Engineer: How does a nanobody grip a site that mixes greasy helix side chains with charged strands? The target is a bacterial OmpA-like domain-containing protein.

Target: MQSTAALKNIAKFLNANPEKKYLIVGHTDNVGDFDANIKLSTDRANAIVNVLVNKYSVNAAQLKAYGVGSTSPVANNATDDGTAINRRVEIVEQ

Starting nanobody: QVQLVESGGGLVQAGGSLKVSCAASGRTFSLGTMAWFRQAPGKEREFVSGIWSSGGAFYADSVKGRFTISRDNTKNTVSLQMDSLKPEDTAVYYCAAAERKFVLGGGAGSYDYWGQGTQVTVSS

Folding the sequences together gives this model.
């Protein structure tokens, strides 16, 4: 559920606060192969880093990307609504 | 610890407007995301709108264009202006907050603190 406006807003914040460092953490639902979900969530987090750095000039030193796959659900993976909610990215202050 | 207290709920006619507010107290300086959820009788709690400490706002599709979330980081309050209200907007509205993170998606489990809720009733 990331949008261009959301990423632009986050980039503005990061550029105004260069001392702050953040982890970009990707998550998946539990559908499919576990290790594939680790890679998918990692790739999703890296894609967000690439946009922030390359499009919005955020200093790469402020960011680290990780994927945790399906290991941290926040909704019921047995439902379509719950799986959609679990497919998410969180930006966590170090 | 952070405490969240909602206010501003009430009865309003369909097509009308209402503003709900949430005040955060305690150790509030690191609340990265504040959000509104709602729960109608017999239904699951659902996301309505969120706003990051950076000012970025995001909305559920069902409320886009009708609801506006705003946040005052100095007062640690978040408000939800609800326009063009419909009977299906009737619910208890809950304030939620996540510490030290910007929530870009996900459900209720992403949030660390919750208020007690305020009732919004939209009559037809």
């Amino acid at each position: 559920m990331q949008s261009t406006a959301a990423l632009k807003n986050i980039a503005k914040f990061l550029n105004a606060n260069p001392e702050k460092k953040y982890l970009i953490v990707g998550h998946t639902d539990n559908v499919g192969d576990f290790d594939a979900n680790i890679k998918l969530s990692t790739d999703r987090a890296n894609a967000i880093v690439n946009v922030l750095v390359n499009k919005y000039s955020v200093n790469a030193a402020q960011l680290k990307a990780y994927g945790v796959g399906s290991t941290s659900p926040v909704a019921n993976n047995a439902t379509d609504d719950g799986t959609a909610i679990n497919r998410r990215v969180e930006i966590v202050e170090q | 610890q952070v405490q969240l207290v909602e206010s501003g709920g009430g009865l309003v006619q369909a097509g009308g407007s209402l503003k709900v507010s949430c005040a955060a107290s305690g150790r509030t300086f690191s609340l990265g995301t504040m959000a509104w959820f709602r729960q109608a009788p017999g239904k699951e709690r659902e996301f309505v709108s969120g706003i990051w400490s950076s000012g970025g706002a995001f909305y559920a599709d069902s409320v886009k264009g009708r609801f506006t979330i705003s946040r005052d980081n100095t007062k640690n309050t978040v408000s939800l202006q609800m326009d063009s209200l419909k009977p299906e907007d009737t619910a208890v509205y809950y304030c939620a907050a996540a510490e030290r993170k910007f929530v870009l998606g996900g459900g209720a489990g992403s949030y660390d603190y919750w208020g007690q809720g305020t009732q919004v009733t939209v009559s037809s």

Analyst: Numbering is sequential along each chain. Structures and outcomes alike are computational predictions, judged at the interface, not measurements. Initially, the binder's CDR2 meets the target's helix residues A6, N9, I10 and F13, while CDR3 follows the target's strand from V89 to E93.

Engineer: We begin with the binder's G55H/G107P. G55 in CDR2 grazes the target's N9, and G107 in CDR3 its V74 and I85.

Analyst: The variant is far less likely to bind, by the model, and finds no reliable pose. Either loop may need its glycine's flexibility.

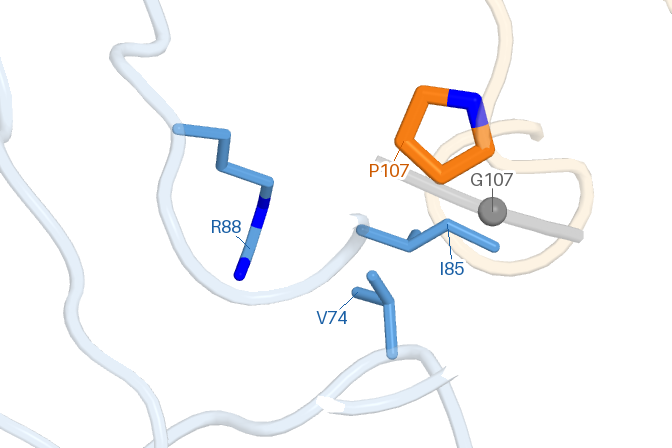
G107P near the target's V74, I85 and R88, with old side chains gray, new ones orange and target residues blue. Here and below, any dashes link polar atoms that lie close in one sampled model; the description keeps to bonds found in a majority of the models.

Engineer: What about G56Q? That glycine's backbone hydrogen-bonds to the target's N9.

Analyst: Predicted affinity is higher, and this becomes the baseline. Q56 rests against the target's A6 and N9, while the binder's F58 reaches A6 and its F102 reaches Y22. The longer side chain probably covers more of the helix.

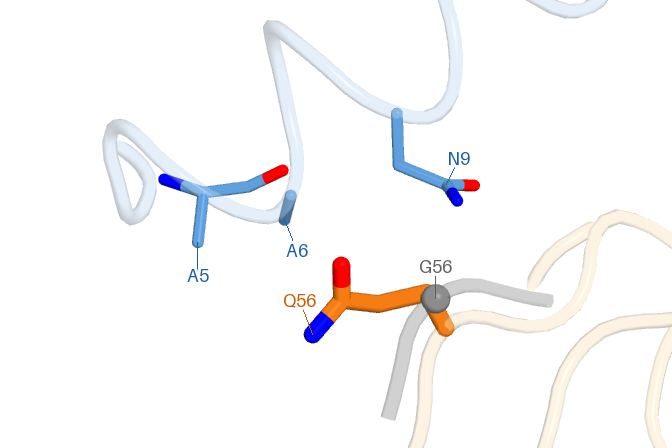
G56Q with the target's A5, A6 and N9.

Engineer: And R100K in CDR3? R100 pairs backbones with the target's E93 and makes a further hydrogen bond to that backbone.

Analyst: Predicted affinity is about the same, so R100 stays. Lysine keeps the pairing and leans on E93, apparently enough to replace the extra bond.

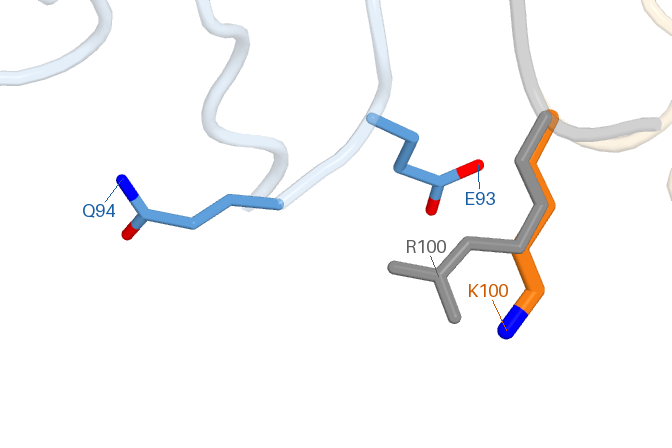
R100K with the target's E93 and Q94.

Engineer: Suppose that same arginine, bonded to E93, becomes aromatic: R100F.

Analyst: That is computed to be highly unfavorable, with no dependable pose. Since lysine is tolerated, this acidic spot may want a flexible, positive neighbor.

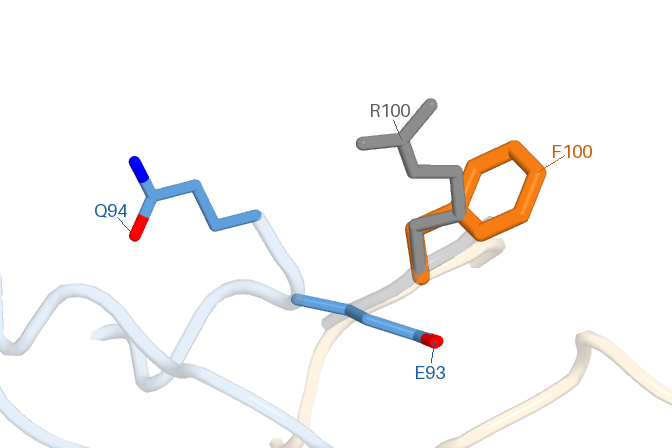
R100F with the target's E93 and Q94.

Engineer: Next is S30D/G109H. S30 in CDR1 brushes the target's E93, and G109 in CDR3 pairs backbones with its V74.

Analyst: This is expected to be a weaker binder. H109 lies against V74 and bonds to its backbone, but D30 brings negative charge near E93, and the binder's S54 loosens its hold on the helix. Repulsion is plausible, though neither mutation is isolated.

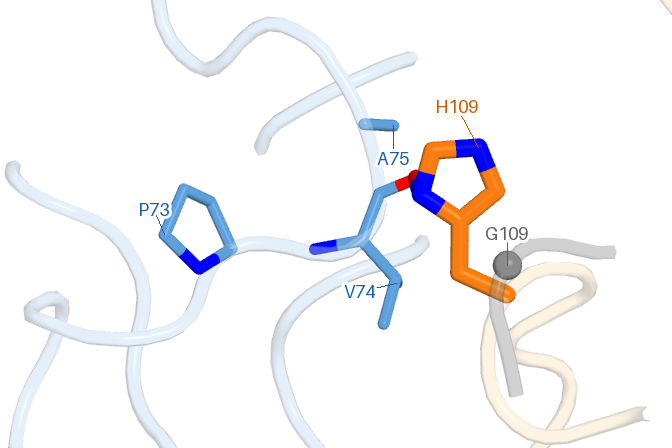
G109H with the target's P73, V74 and A75.

Engineer: How about S54F/G109K? S54 in CDR2 hydrogen-bonds to the target's N9 and touches F13, while G109 has that V74 bond.

Analyst: The pair is predicted to stabilize the complex and joins the baseline. F54 spreads across N9, I10 and F13, and the binder's Q56 now hydrogen-bonds to N9. K109 only skims the target around V74. Burying the greasy helix face may explain it, but the credit cannot be divided.

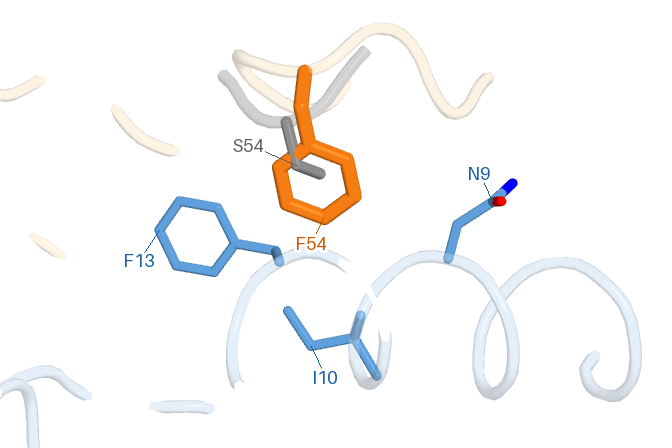
S54F with the target's N9, I10 and F13.

Engineer: What does R100K do here, where R100 has both backbone pairing and a salt bridge with E93?

Analyst: Predicted affinity is essentially unchanged, and arginine remains. Lysine keeps only the pairing, suggesting the salt bridge is dispensable.

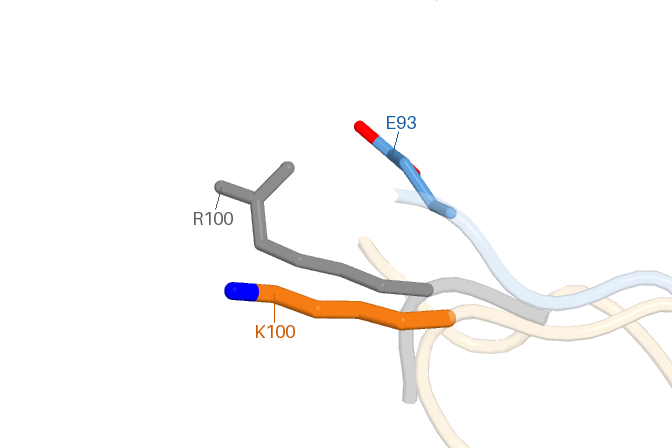
R100K with the target's E93.

Engineer: Then G106F, at a CDR3 glycine in faint contact with the target's I85 and R87?

Analyst: It is predicted to destabilize the complex severely. The ring meets the target's M1, while the binder's F102 loses I10 and its S110 loses a hydrogen bond to R88. The bulk probably disturbs the loop.

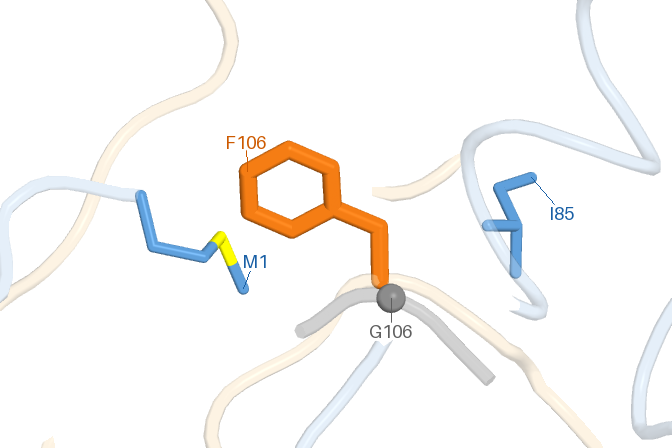
G106F with the target's M1 and I85.

Engineer: And L104S? This CDR3 leucine lies against the target's V89 and pairs with its backbone.

Analyst: The variant is expected to be a much stronger binder and becomes the baseline. The pose shifts: S104 just grazes the target's Q2, the binder's V103 settles onto E90, and its K101 gives up a salt bridge to E90. Several contacts vanish, so they don't explain the gain. Perhaps a smaller residue lets the loop sit more comfortably.

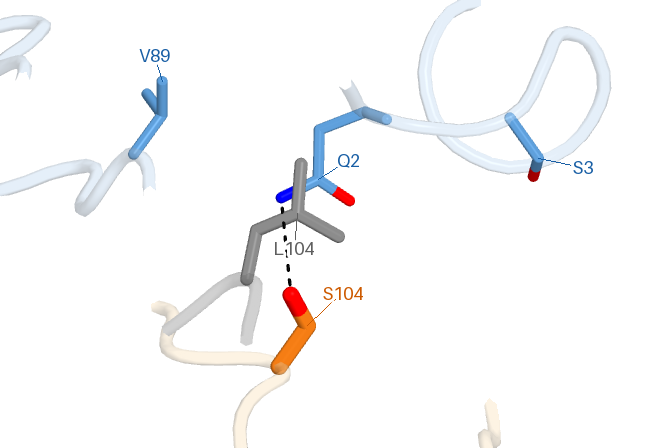
L104S with the target's Q2, S3 and V89.

Engineer: What of V103Y, replacing the valine on the target's E90?

Analyst: By the model, it is about equally likely to bind, so valine stays. Tyrosine covers R88 and E90, and the binder's K101 regains its salt bridge but leaves V92. These changes may cancel.

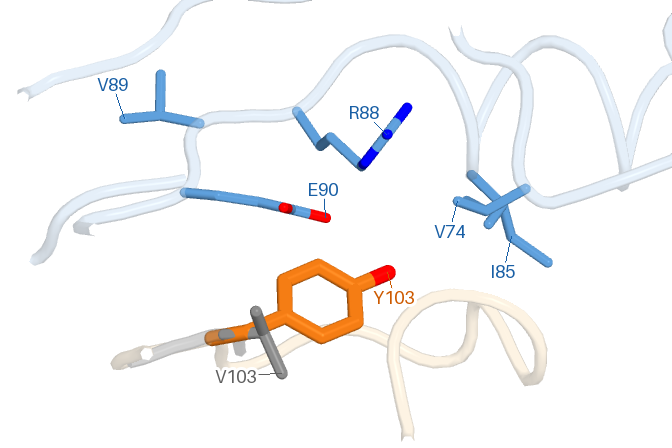
V103Y with the target's V74, I85, R88, V89 and E90.

Engineer: Now G106Y, with the glycine just brushing the target's I85.

Analyst: Predicted affinity is far lower, although tyrosine nestles against I85. The contacts don't account for that, but both aromatic replacements suggest this position needs glycine's small size or backbone freedom.

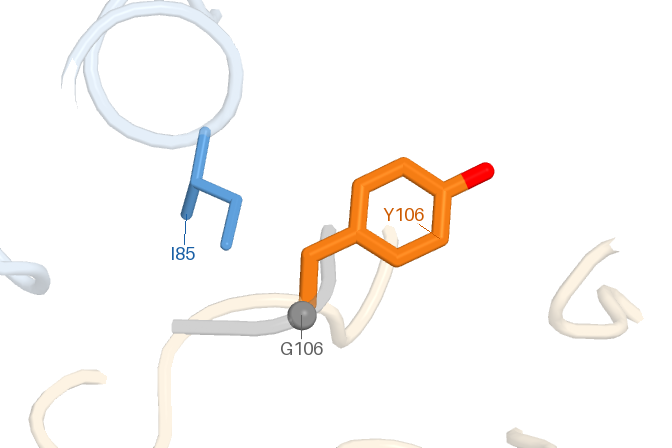
G106Y with the target's I85.

Engineer: And next door, G107Q? G107 lightly touches the target's V74 and I85.

Analyst: That is computed to be strongly unfavorable. Glutamine reaches V74, but the binder's V103 comes off E90. A side chain here probably distorts the loop.

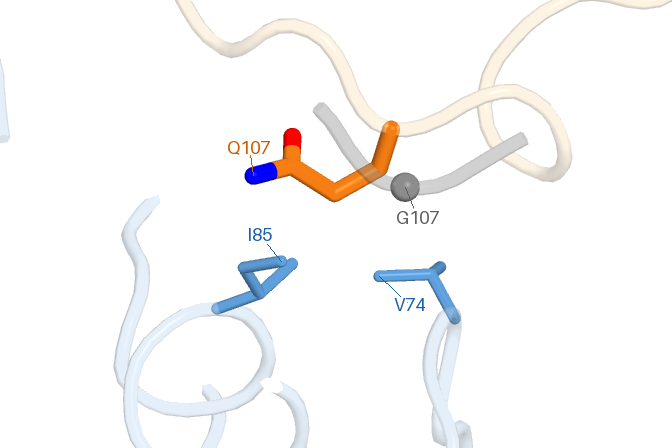
G107Q with the target's V74 and I85.

Engineer: Consider F54P, at the ring covering the target's N9, I10 and F13.

Analyst: It is much less likely to bind, by the model, and no convincing pose emerges. Proline offers less hydrophobic surface and may also bend CDR2.

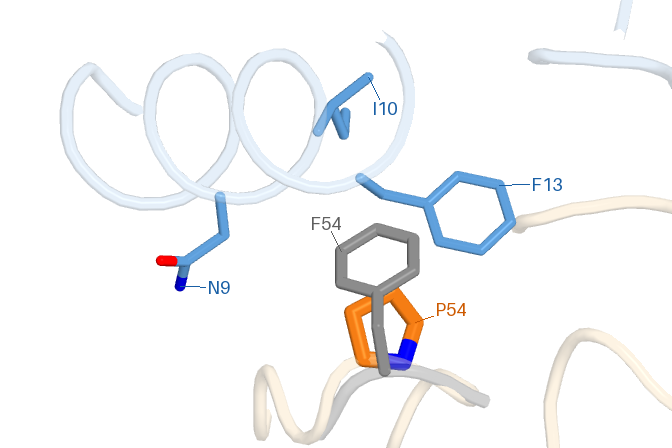
F54P with the target's N9, I10 and F13.

Engineer: What about F102E/G107W? F102 sits among the target's F13, Y22 and I91, pairing backbones with I91. G107 skims V74 and I85.

Analyst: Together they are predicted to destabilize the complex greatly, leaving the pose uncertain. Charge in a hydrophobic pocket should be costly, but replacing G107 could suffice.

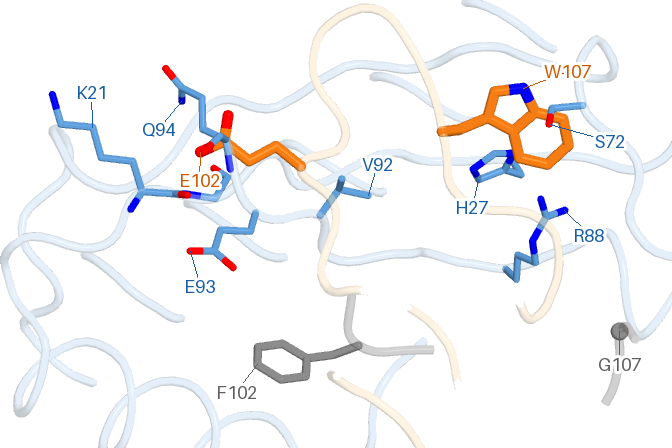
F102E/G107W laid onto the baseline's pose, with the target's K21, Y22, H27, S72, R88, V92, E93 and Q94.

Engineer: And F102L/G107K, starting from those same contacts?

Analyst: This is expected to be a far weaker binder. L102 keeps Y22 and I91 but trades F13 for I10, and K107 meets I85. The binder's Q56 loses A6, and its V103 and S110 lose E90. With G107 also changed, leucine can't be blamed alone.

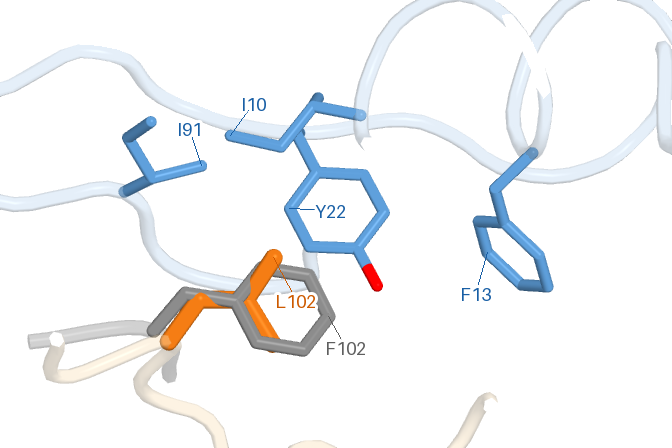
F102L with the target's I10, F13, Y22 and I91.

Engineer: How does W52R fare? This CDR2 tryptophan rests on the target's A6 and I10.

Analyst: Predicted affinity drops sharply. Arginine finds no lasting contact, the pose moves, and the binder's Q56 and V103 lose N9 and E90, respectively. This nonpolar patch probably suits a broad ring better than a charge.

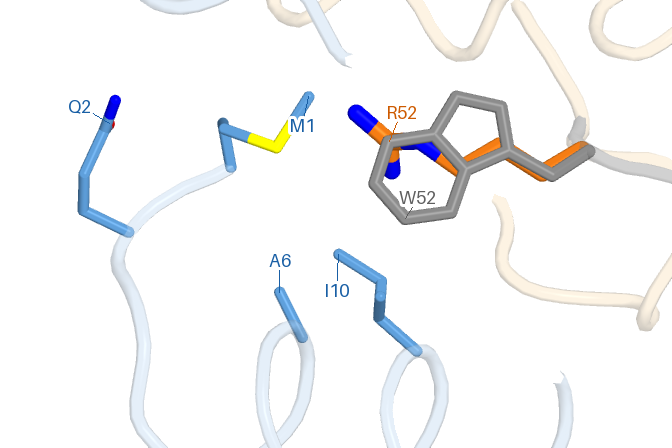
W52R with the target's M1, Q2, A6 and I10.

Engineer: And F54L/S104G? F54 covers the target's N9, I10 and F13, while S104 grazes Q2.

Analyst: The combination is computed to be very unfavorable. L54 keeps I10 and F13 but not N9, and G104 has no steady partner. The binder's Q56 loses its N9 bond and its F102 leaves F13. Thinner helix coverage or a floppier CDR3 could be responsible.

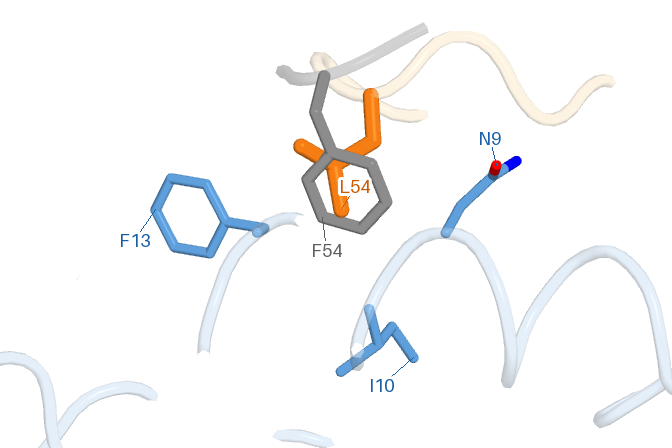
F54L with the target's N9, I10 and F13.

Engineer: Which design comes out best overall?

Analyst: The one carrying S54F/G56Q/L104S/G109K. Its predicted affinity is far higher than the starting nanobody's, and its modelled interface is confident.

Final nanobody: QVQLVESGGGLVQAGGSLKVSCAASGRTFSLGTMAWFRQAPGKEREFVSGIWSFGQAFYADSVKGRFTISRDNTKNTVSLQMDSLKPEDTAVYYCAAAERKFVSGGGAKSYDYWGQGTQVTVSS

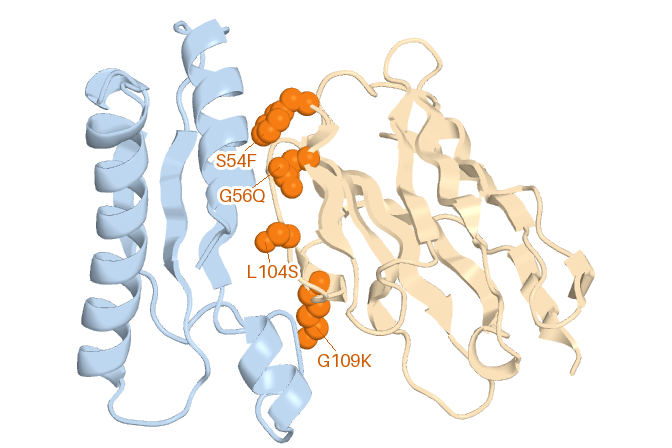
The final complex, target pale blue and binder pale orange, with side chains that differ from the start as orange spheres.

Engineer: So what does this target want from a binder?

Analyst: The predictions favor aromatic cover for the target's helix: W52 over A6 and I10, and F54 over N9, I10 and F13, with polar Q56 bonding to N9. The binder's F102 bridges helix and strand among F13, Y22 and I91, though its mutations never come alone.

Along the strand, they favor backbone pairing with the target's I91 and E93, with arginine or lysine at binder position 100. The binder's K101 rests on V92, K109 on V74, and S110 bonds to E90. Position 103 accepts valine or tyrosine, and 104 prefers serine to leucine.

They argue against replacing G106 or G107, and against arginine at 52, proline at 54 or phenylalanine at 100. More tentatively, avoid acidic side chains near the target's E93 or in its hydrophobic pocket.